The starting design was a 63-residue, mostly helical minibinder, and it had no well-defined way of sitting on its target, a bacterial Knr4/Smi1-like domain-containing protein. All the structures and binding changes described here were computed, and none was measured.

The target sequence, which may be one domain of the protein: MNWVDKLQELGVTPLEGDQFSPLSEDELERLENSVGVAFPDDYRTFLRQFGACDLEEYAVILTEDGSIAPGSFFGDDLAGALNDFSERLPRLVIPINDDGAGNLICISLRPDCFGAICFQSHSVGWDDSLGDEDAAKSATLIRVAPDFGSFICKLVLE

The starting binder: MYLEKEEREAIYEILEGMTEEERKELVERLKRRVDETGDPRLYELYLFVEGATLYRPYRAARR

Folding the sequences together gives this model.
């Protein structure tokens, strides 16, 4: 099952109103320019097709430490989210989903793990006593999936 | 572990009916109970309420 089909199975629905508000190519290019890196192709497709959305079905990804349940995906509000969350995330890691409990699902734009999906709990702080704040912030992230499509396909209905 | 969907929705509804000060007091009470009991289920509840109260809360509650 491809990840678009999986989203339909999970009941992907517009965040506001009764119609999706996908990003235009111009809006997406402005976001990419603001970050300085093009987004992975599957995530670009998601933004161009859906934008800000919820999942009607309750689904989780199991991890070593428990489970992660996605909340609302950013779309037209992603520029604001990039600004609002920049201080808590390492460079070239952007928020893609607000789980509603203070936690973030993120996608990496860093060259060594480009497209990887990560999770940051609000409860994990960072210690920059070694003088590398970016590395300390990176240590707050848990790897969830190697790319956006894999992340969607790993979700299991409860 | 995680909270069930119905539990999350009920908690969001309760929190919406509270003032910001009341929510912060609830977070502190839950933290004390977690510290006293070490109960992992109570810890999951505490983290959920803390996150929903102190960090960009209520986005999921807009559903």
């Amino acid at each position: 099952m491809n990840w678009v089909d999986k989203l339909q199975e999970l009941g992907v629905t517009p965040l506001e109103g009764d119609q999706f508000s996908p990003l235009s190519e111009d809006e997406l290019e402005r976001l990419e320019n603001s970050v300085g890196v093009a987004f992975p192709d599957d995530y670009r497709t998601f933004l161009r097709q859906f934008g800000a959305c919820d999942l009607e079905e309750y689904a989780v990804i199991l991890t070593e430490d428990g489970s992660i349940a996605p909340g609302s995906f950013f779309g037209d509000d992603l520029a604001g989210a990039l600004n609002d969350f920049s201080e808590r995330l390492p460079r070239l890691v952007i928020p893609i989903n607000d789980d509603g409990a203070g936690n973030l699902i993120c996608i990496s734009l860093r060259p060594d793990c480009f497209g990887a999906i990560c999770f940051q709990s609000h409860s994990v702080g960072w210690d920059d006593s070694l003088g590398d704040e970016d590395a300390a912030k990176s240590a707050t992230l848990i790897r969830v999936a190697p790319d956006f499509g894999s992340f969607i396909c790993k979700l299991v209905l409860e | 572990m995680y909270l069930e969907k119905e539990e999350r929705e009920a908690i969001y509804e309760i929190l919406e009916g509270m003032t910001e000060e009341e929510r912060k007091e609830l977070v502190e009470r839950l933290k004390r109970r977690v510290d006293e009991t070490g109960d992992p289920r109570l810890y999951e509840l505490y983290l959920f309420v803390e996150g929903a109260t102190l960090y960009r809360p209520y986005r999921a509650a807009r559903r």

Trial 1 tried L3E/G51N/R63A, and predicted binding dropped. The replacements made both ends of the binder more negative and added a side chain in its third helix. Neither version settled on the target, so no contact could explain the drop.

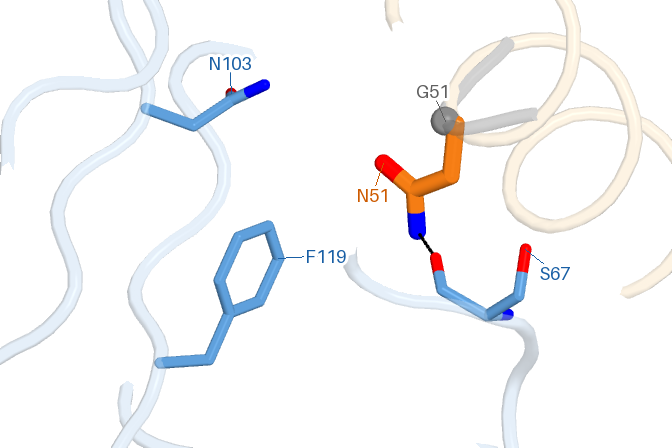
G51N near target Ser67, Asn103 and Phe119, with the old binder overlaid on the new pose, the old side chain in gray, the new one in orange and target residues in blue. These views use one predicted model apiece and draw its polar contacts as dashes; the description keeps to bonds found in a majority of the models.

In trial 2 the binder took on E50K/A52F/R56S/R59A, and its modelled engagement was impaired. Two arginines disappeared from the C-terminal stretch, while the third helix gained a lysine and an aromatic ring. The placement remained uncertain.

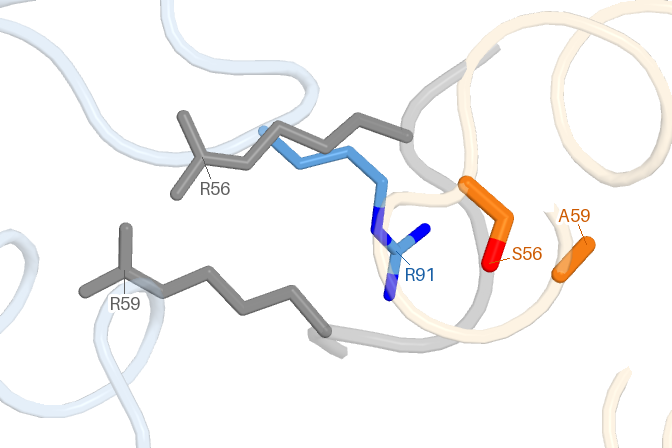
R59A and R56S near target Arg91, with the old binder overlaid on the new pose.

Trial 3's R8H/Y58Q variant was predicted to bind less strongly than the working design, still the starting sequence. It shortened a basic side chain in the first helix and traded a ring in the fourth for an amide, without finding a definite pose.

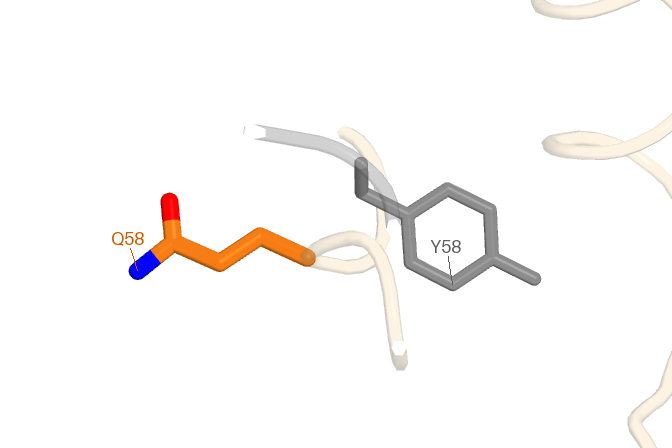
Y58Q, with the old binder overlaid on the new pose and no target residue close enough to draw.

Trial 4 tried E4T/Y58Q, and binding held about steady in the model. The same glutamine now came with one less negative charge near the N-terminus, but the binder still had no clear site.

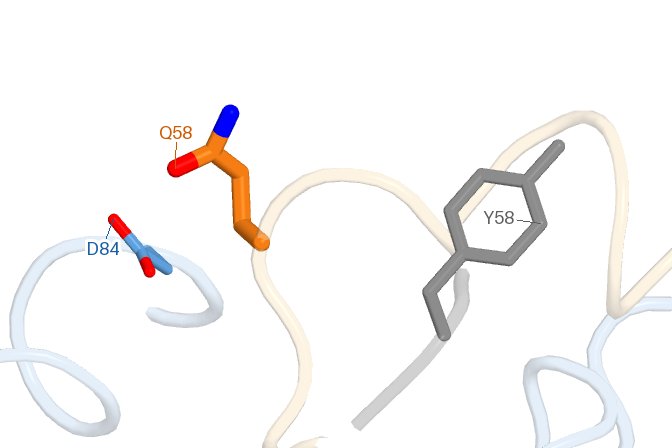
Y58Q near target Asp84, with the old binder overlaid on the new pose.

With Y2Q/A52D/R59Q in trial 5, predicted engagement weakened. Adding an aspartate and removing an arginine may have been a poor match for this acid-rich target, though there was no reliable pose to check that against.

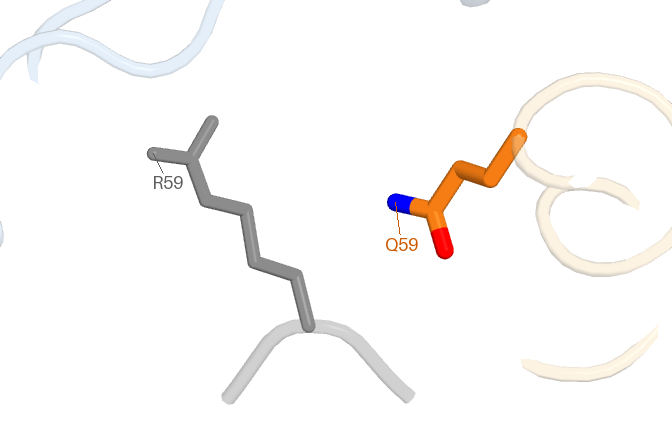
R59Q, with the old binder overlaid on the new pose and no target residue within drawing range.

The M1G/Y2R/E4T/F48A variant of trial 6 was expected to bind about as strongly as the working design. A more positive N-terminus and a smaller side chain in the third helix left the placement unresolved, and the starting sequence stayed.

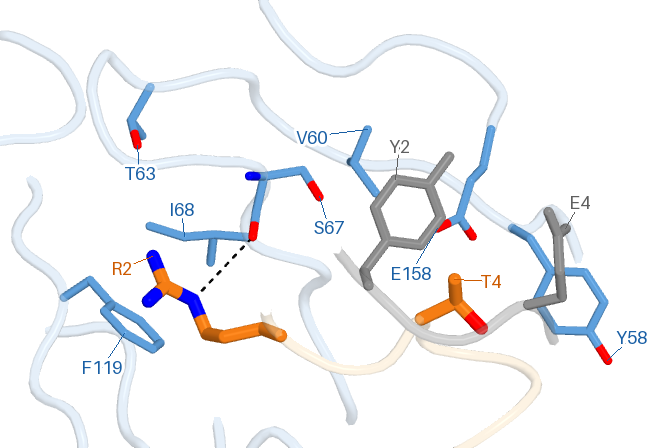
Y2R and E4T, with target residues including Tyr58, Val60, Ile68 and Glu158.

Trial 7 tried E4T/E6R/P57G/Y58Q, and predicted binding rose. The binder now had a definite pose. Its Thr4 rested against the target's Glu158, while its Arg6 formed a salt bridge with that glutamate and lay against the target's Tyr58. Farther along the binder, Gln58 grazed target Asp84 and Phe85, and Gly57 made no lasting contact.

Since E4T/Y58Q alone had changed little, adding E6R and P57G made the difference, though their shares could not be separated. The charge reversal plausibly turned repulsion from Glu158 into attraction, and glycine may have freed the loop before the fourth helix. This became the working design.

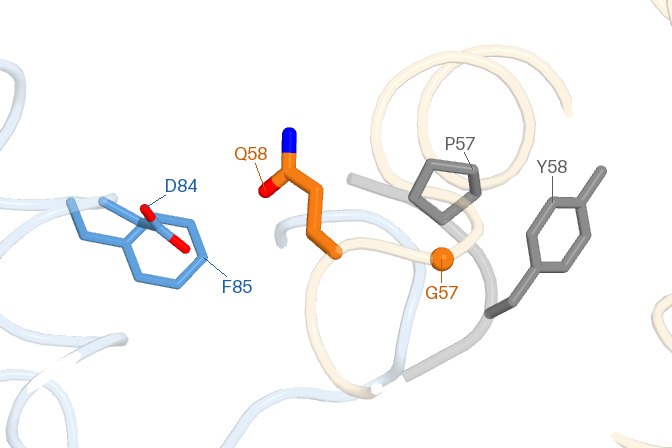
Y58Q and P57G with target Asp84 and Phe85, the old binder overlaid on the new pose.

When the binder took on Y12V/E16D/F48V in trial 8, its modelled engagement was enhanced. Binder Tyr12 had hydrogen-bonded to the backbone of target Asp99, Gly100 and Ala101, whereas valine kept only the packing against Gly100. Val48 just brushed Ala101, where phenylalanine had pressed against it, and binder position 16 stayed off the interface.

The N-terminal end also rearranged. Binder Lys5 left target Asp54 and Leu55 for Ala69 and the backbone of Pro70, and binder Met1 met target Ser67 as Tyr2 lost touch with target Ile68. Removing two bulky rings may have let the binder seat differently against the target's Gly100 loop. All three replacements were kept.

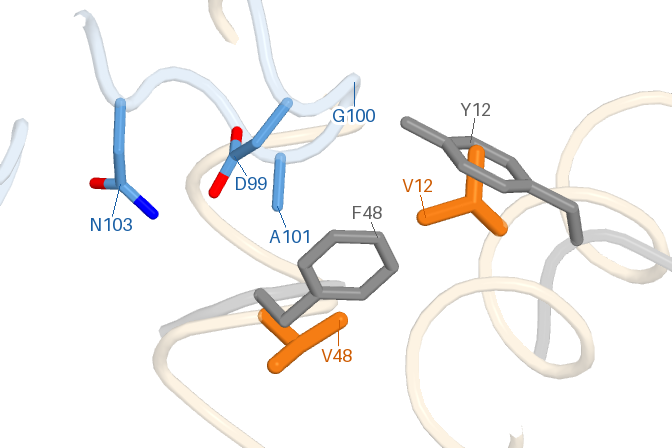
Y12V and F48V beside target Asp99, Gly100, Ala101 and Asn103.

Trial 9's E9N/G51R variant was predicted to bind far less strongly than the working design, and its pose became uncertain. Binder Glu9 had rested on target Tyr58, and binder Gly51 had made a backbone hydrogen bond to target His122. An arginine could be hard to fit where glycine came so close, but losing the acid at position 9 may also have mattered.

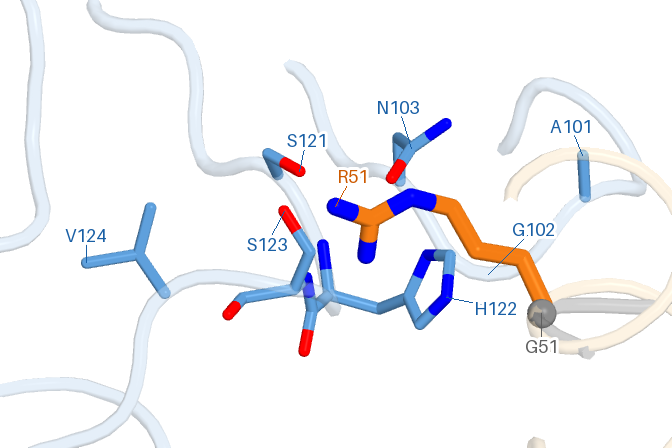
G51R near target Ala101, Gly102, His122 and Ser123, with the variant overlaid on the earlier pose.

Trial 10 tried T4Q/L47Q, and computed binding fell. Binder Gln4 reached target Tyr58 as well as Glu158. Binder Gln47 kept leucine's backbone bond to target His122 and replaced its packing on Ser123 with a hydrogen bond. Elsewhere, binder Arg62 lost its salt bridge to target Asp84. The new polar contact may not have repaid those losses, since glutamine can hydrogen-bond just as well with water.

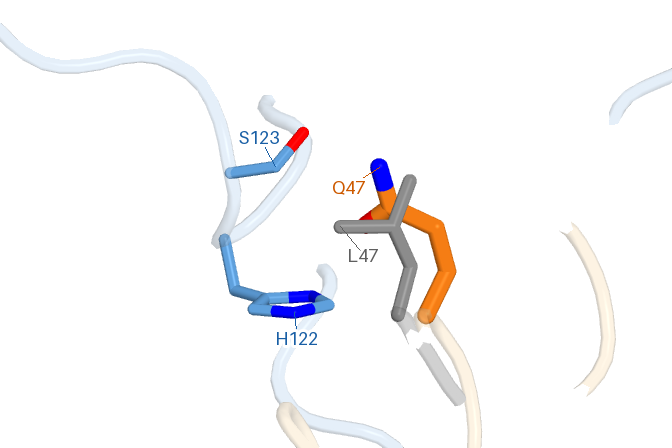
L47Q beside target His122 and Ser123.

With K5R/R6M in trial 11, engagement was predicted to suffer. Binder Arg5 kept the lysine's contacts and added hydrogen bonds to the backbone of target Leu55 and Glu57. Met6 lay on target Tyr58 as arginine had, but binder Val12 came away from target Gly100. The extra bonds may have shifted the first helix, or the positive charge at position 6 may have been missed near Glu158.

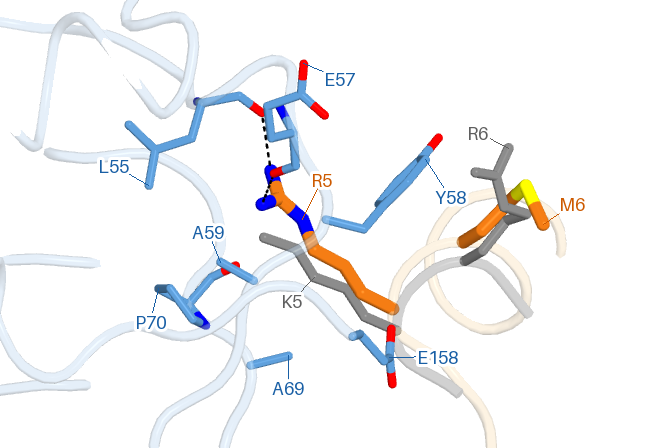
K5R and R6M among target Leu55, Glu57, Tyr58, Ala69, Pro70 and Glu158.

The R6M/R59N variant of trial 12 was expected to bind much more weakly than the working design, and it lost its defined pose. Binder Arg59 had lain against target Ser72 and Phe74, hydrogen-bonded to the backbone of Ser72 and Phe73, and formed a salt bridge with Asp77. Asparagine has neither that reach nor that charge. Because a pose had survived R6M in the previous trial, R59N was the likelier cause.

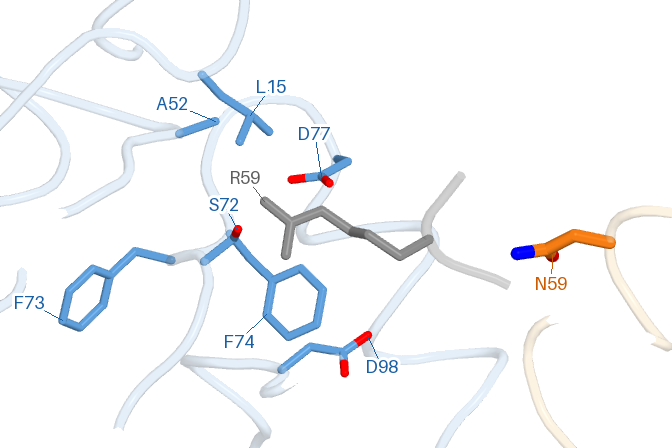
R59N near target Ser72, Phe73, Phe74 and Asp77, with the variant overlaid on the earlier pose.

Trial 13 tried Y55D/R59L, and binding dropped in the model. Binder Tyr55 had packed against target Arg88, Gly102 and His122. Aspartate bonded to the Gly102 backbone but brought negative charge close to target Asp98 and Asp99, which probably repelled it. Leu59 kept none of the arginine's contacts, and binder Met1 and Val12 also slipped off the target.

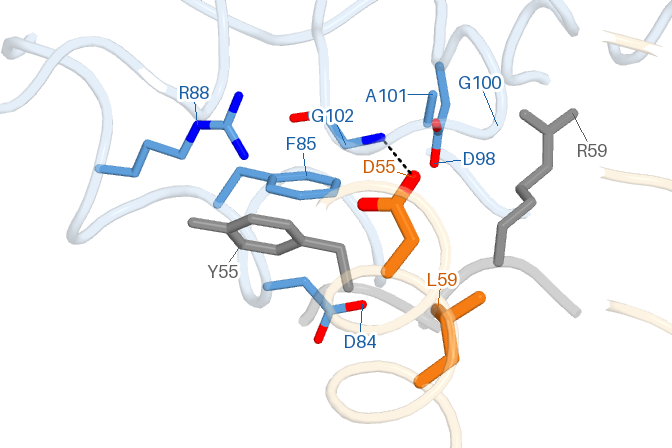
Y55D and R59L, with target residues including Phe85, Arg88, Asp98 and Gly102.

Once the binder took on V48L/R62Q in trial 14, its predicted engagement was impaired. Leu48 only skimmed target Ala101, as valine had. Binder Arg62 had lain along target Asp77 and Gly80 and paired with Asp84, which glutamine merely grazed. Binder Tyr55 and Gln58 also lost their packing on target Arg88 and Asp84, respectively, and Met1 left target Ser67. Removing a positive charge from this acidic patch seemed the more likely explanation.

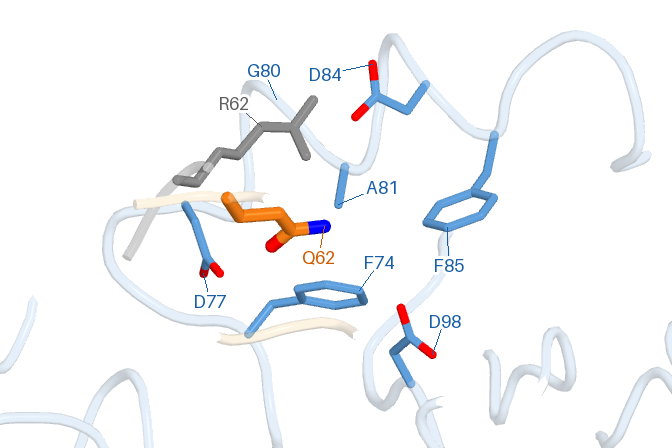
R62Q with target residues including Asp77, Gly80 and Asp84.

Trial 15's Y55D/Q58R/R59L variant was predicted to bind far less strongly than the working design, with no dependable pose. It differed from trial 13 only by Q58R, so that replacement deepened the loss in this background. Binder Gln58 had sat against target Asp84 and Phe85. Even with an aspartate nearby, an arginine there evidently could not stand in for Arg59.

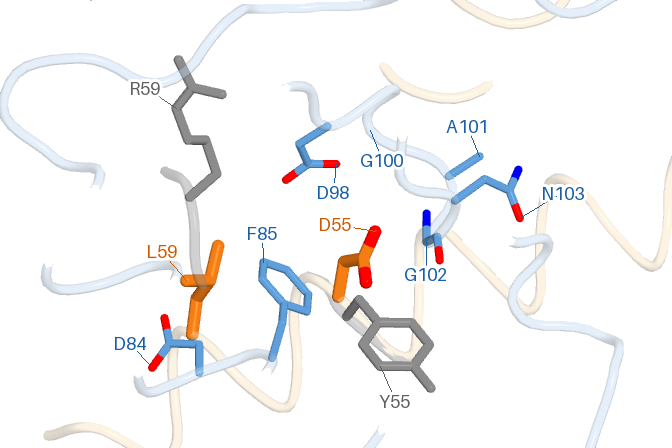
Y55D and R59L near target Asp84, Phe85, Asp98 and Gly102, with the variant overlaid on the earlier pose.

Trial 16 tried R8H/E9D, and predicted binding rose. Binder Arg8 had made only glancing contact with target Ala69, whereas histidine settled against target Asp99. Asp9 kept the glutamate's charge and its contact with target Tyr58. Binder Val48 and Tyr55 also gained packing on target Ala101 and Phe85, respectively, suggesting that shorter side chains allowed a snugger fit. R8H had been part of a setback in trial 3, so its value may have depended on the pose or its partner replacement. Both changes were carried forward.

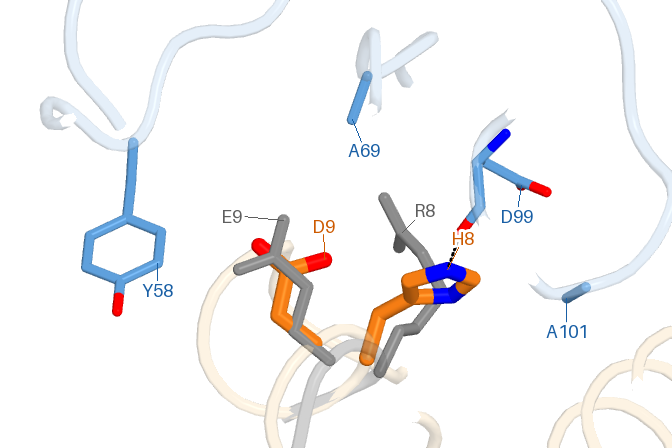
R8H and E9D with target Tyr58, Ala69, Asp99 and Ala101.

With K24R/L54Y in trial 17, modelled engagement was enhanced. Binder position 24 stayed away from the target, and Tyr54 gave up leucine's faint touch on target His122. Nearby, binder Arg56 gained a hydrogen bond to the backbone of target Gly100, Gln58 gained a backbone bond to target Asp84, and Arg59 packed against target Ser72. Binder Val48 and Tyr55 lost their recent packing gains, and Tyr55 lost a hydrogen bond to target Arg88. The replaced residues' own contacts did not explain the improvement, which may have been indirect. Both replacements were kept.

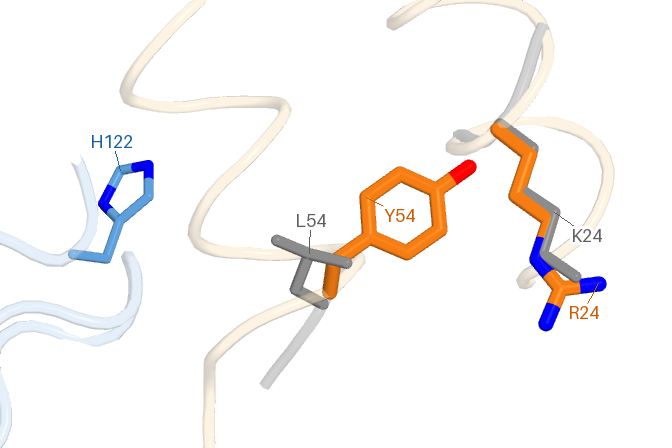
L54Y and K24R, with target His122.

That variant was the best overall, with a well-defined modelled interface and far stronger predicted binding than the start. It carried E4T/E6R/R8H/E9D/Y12V/E16D/K24R/F48V/L54Y/P57G/Y58Q.

The final sequence: MYLTKREHDAIVEILDGMTEEERRELVERLKRRVDETGDPRLYELYLVVEGATYYRGQRAARR

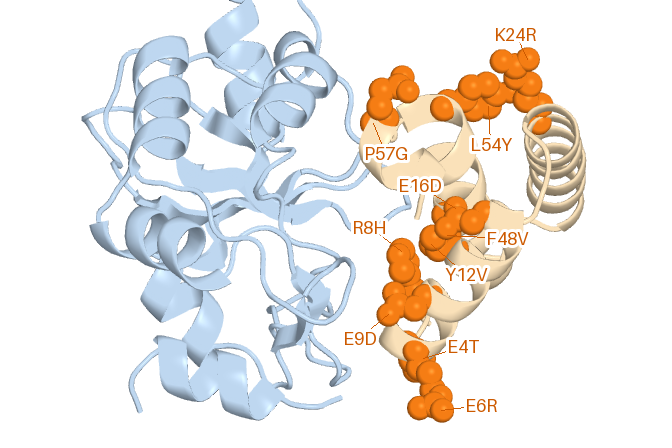
The final complex, with the target in pale blue, the binder in pale orange and the side chains that differ from the start as orange spheres.

For this target, the predictions favored a first helix laid along target Tyr58, Ala69, Pro70 and Glu158, using binder Thr4, Lys5, Arg6 and an acid at position 9. They favored modest side chains, binder His8 and Val12, against the target's Asp99 and Gly100, with Arg56 bonding to the backbone of that loop. Around target His122 and Ser123, the preferred arrangement had binder Leu47 for packing, Glu50 for hydrogen bonding, a glycine at 51 and an aromatic ring at 55. In the fourth helix, it had Gln58 against target Asp84 and the long, positive Arg59 reaching past target Ser72 and Phe74 to Asp77. Binder Arg62 also looked worth keeping, although it was not among the final contacts.

The predictions argued against negative charge near target Asp98 and Asp99, bulk at binder position 51, neutral substitutes for the arginines at 6, 59 and 62, and hydrogen bonds gained at the cost of packing. Because the replacements came in groups, these preferences were inferred from combinations and remain expectations for any single position.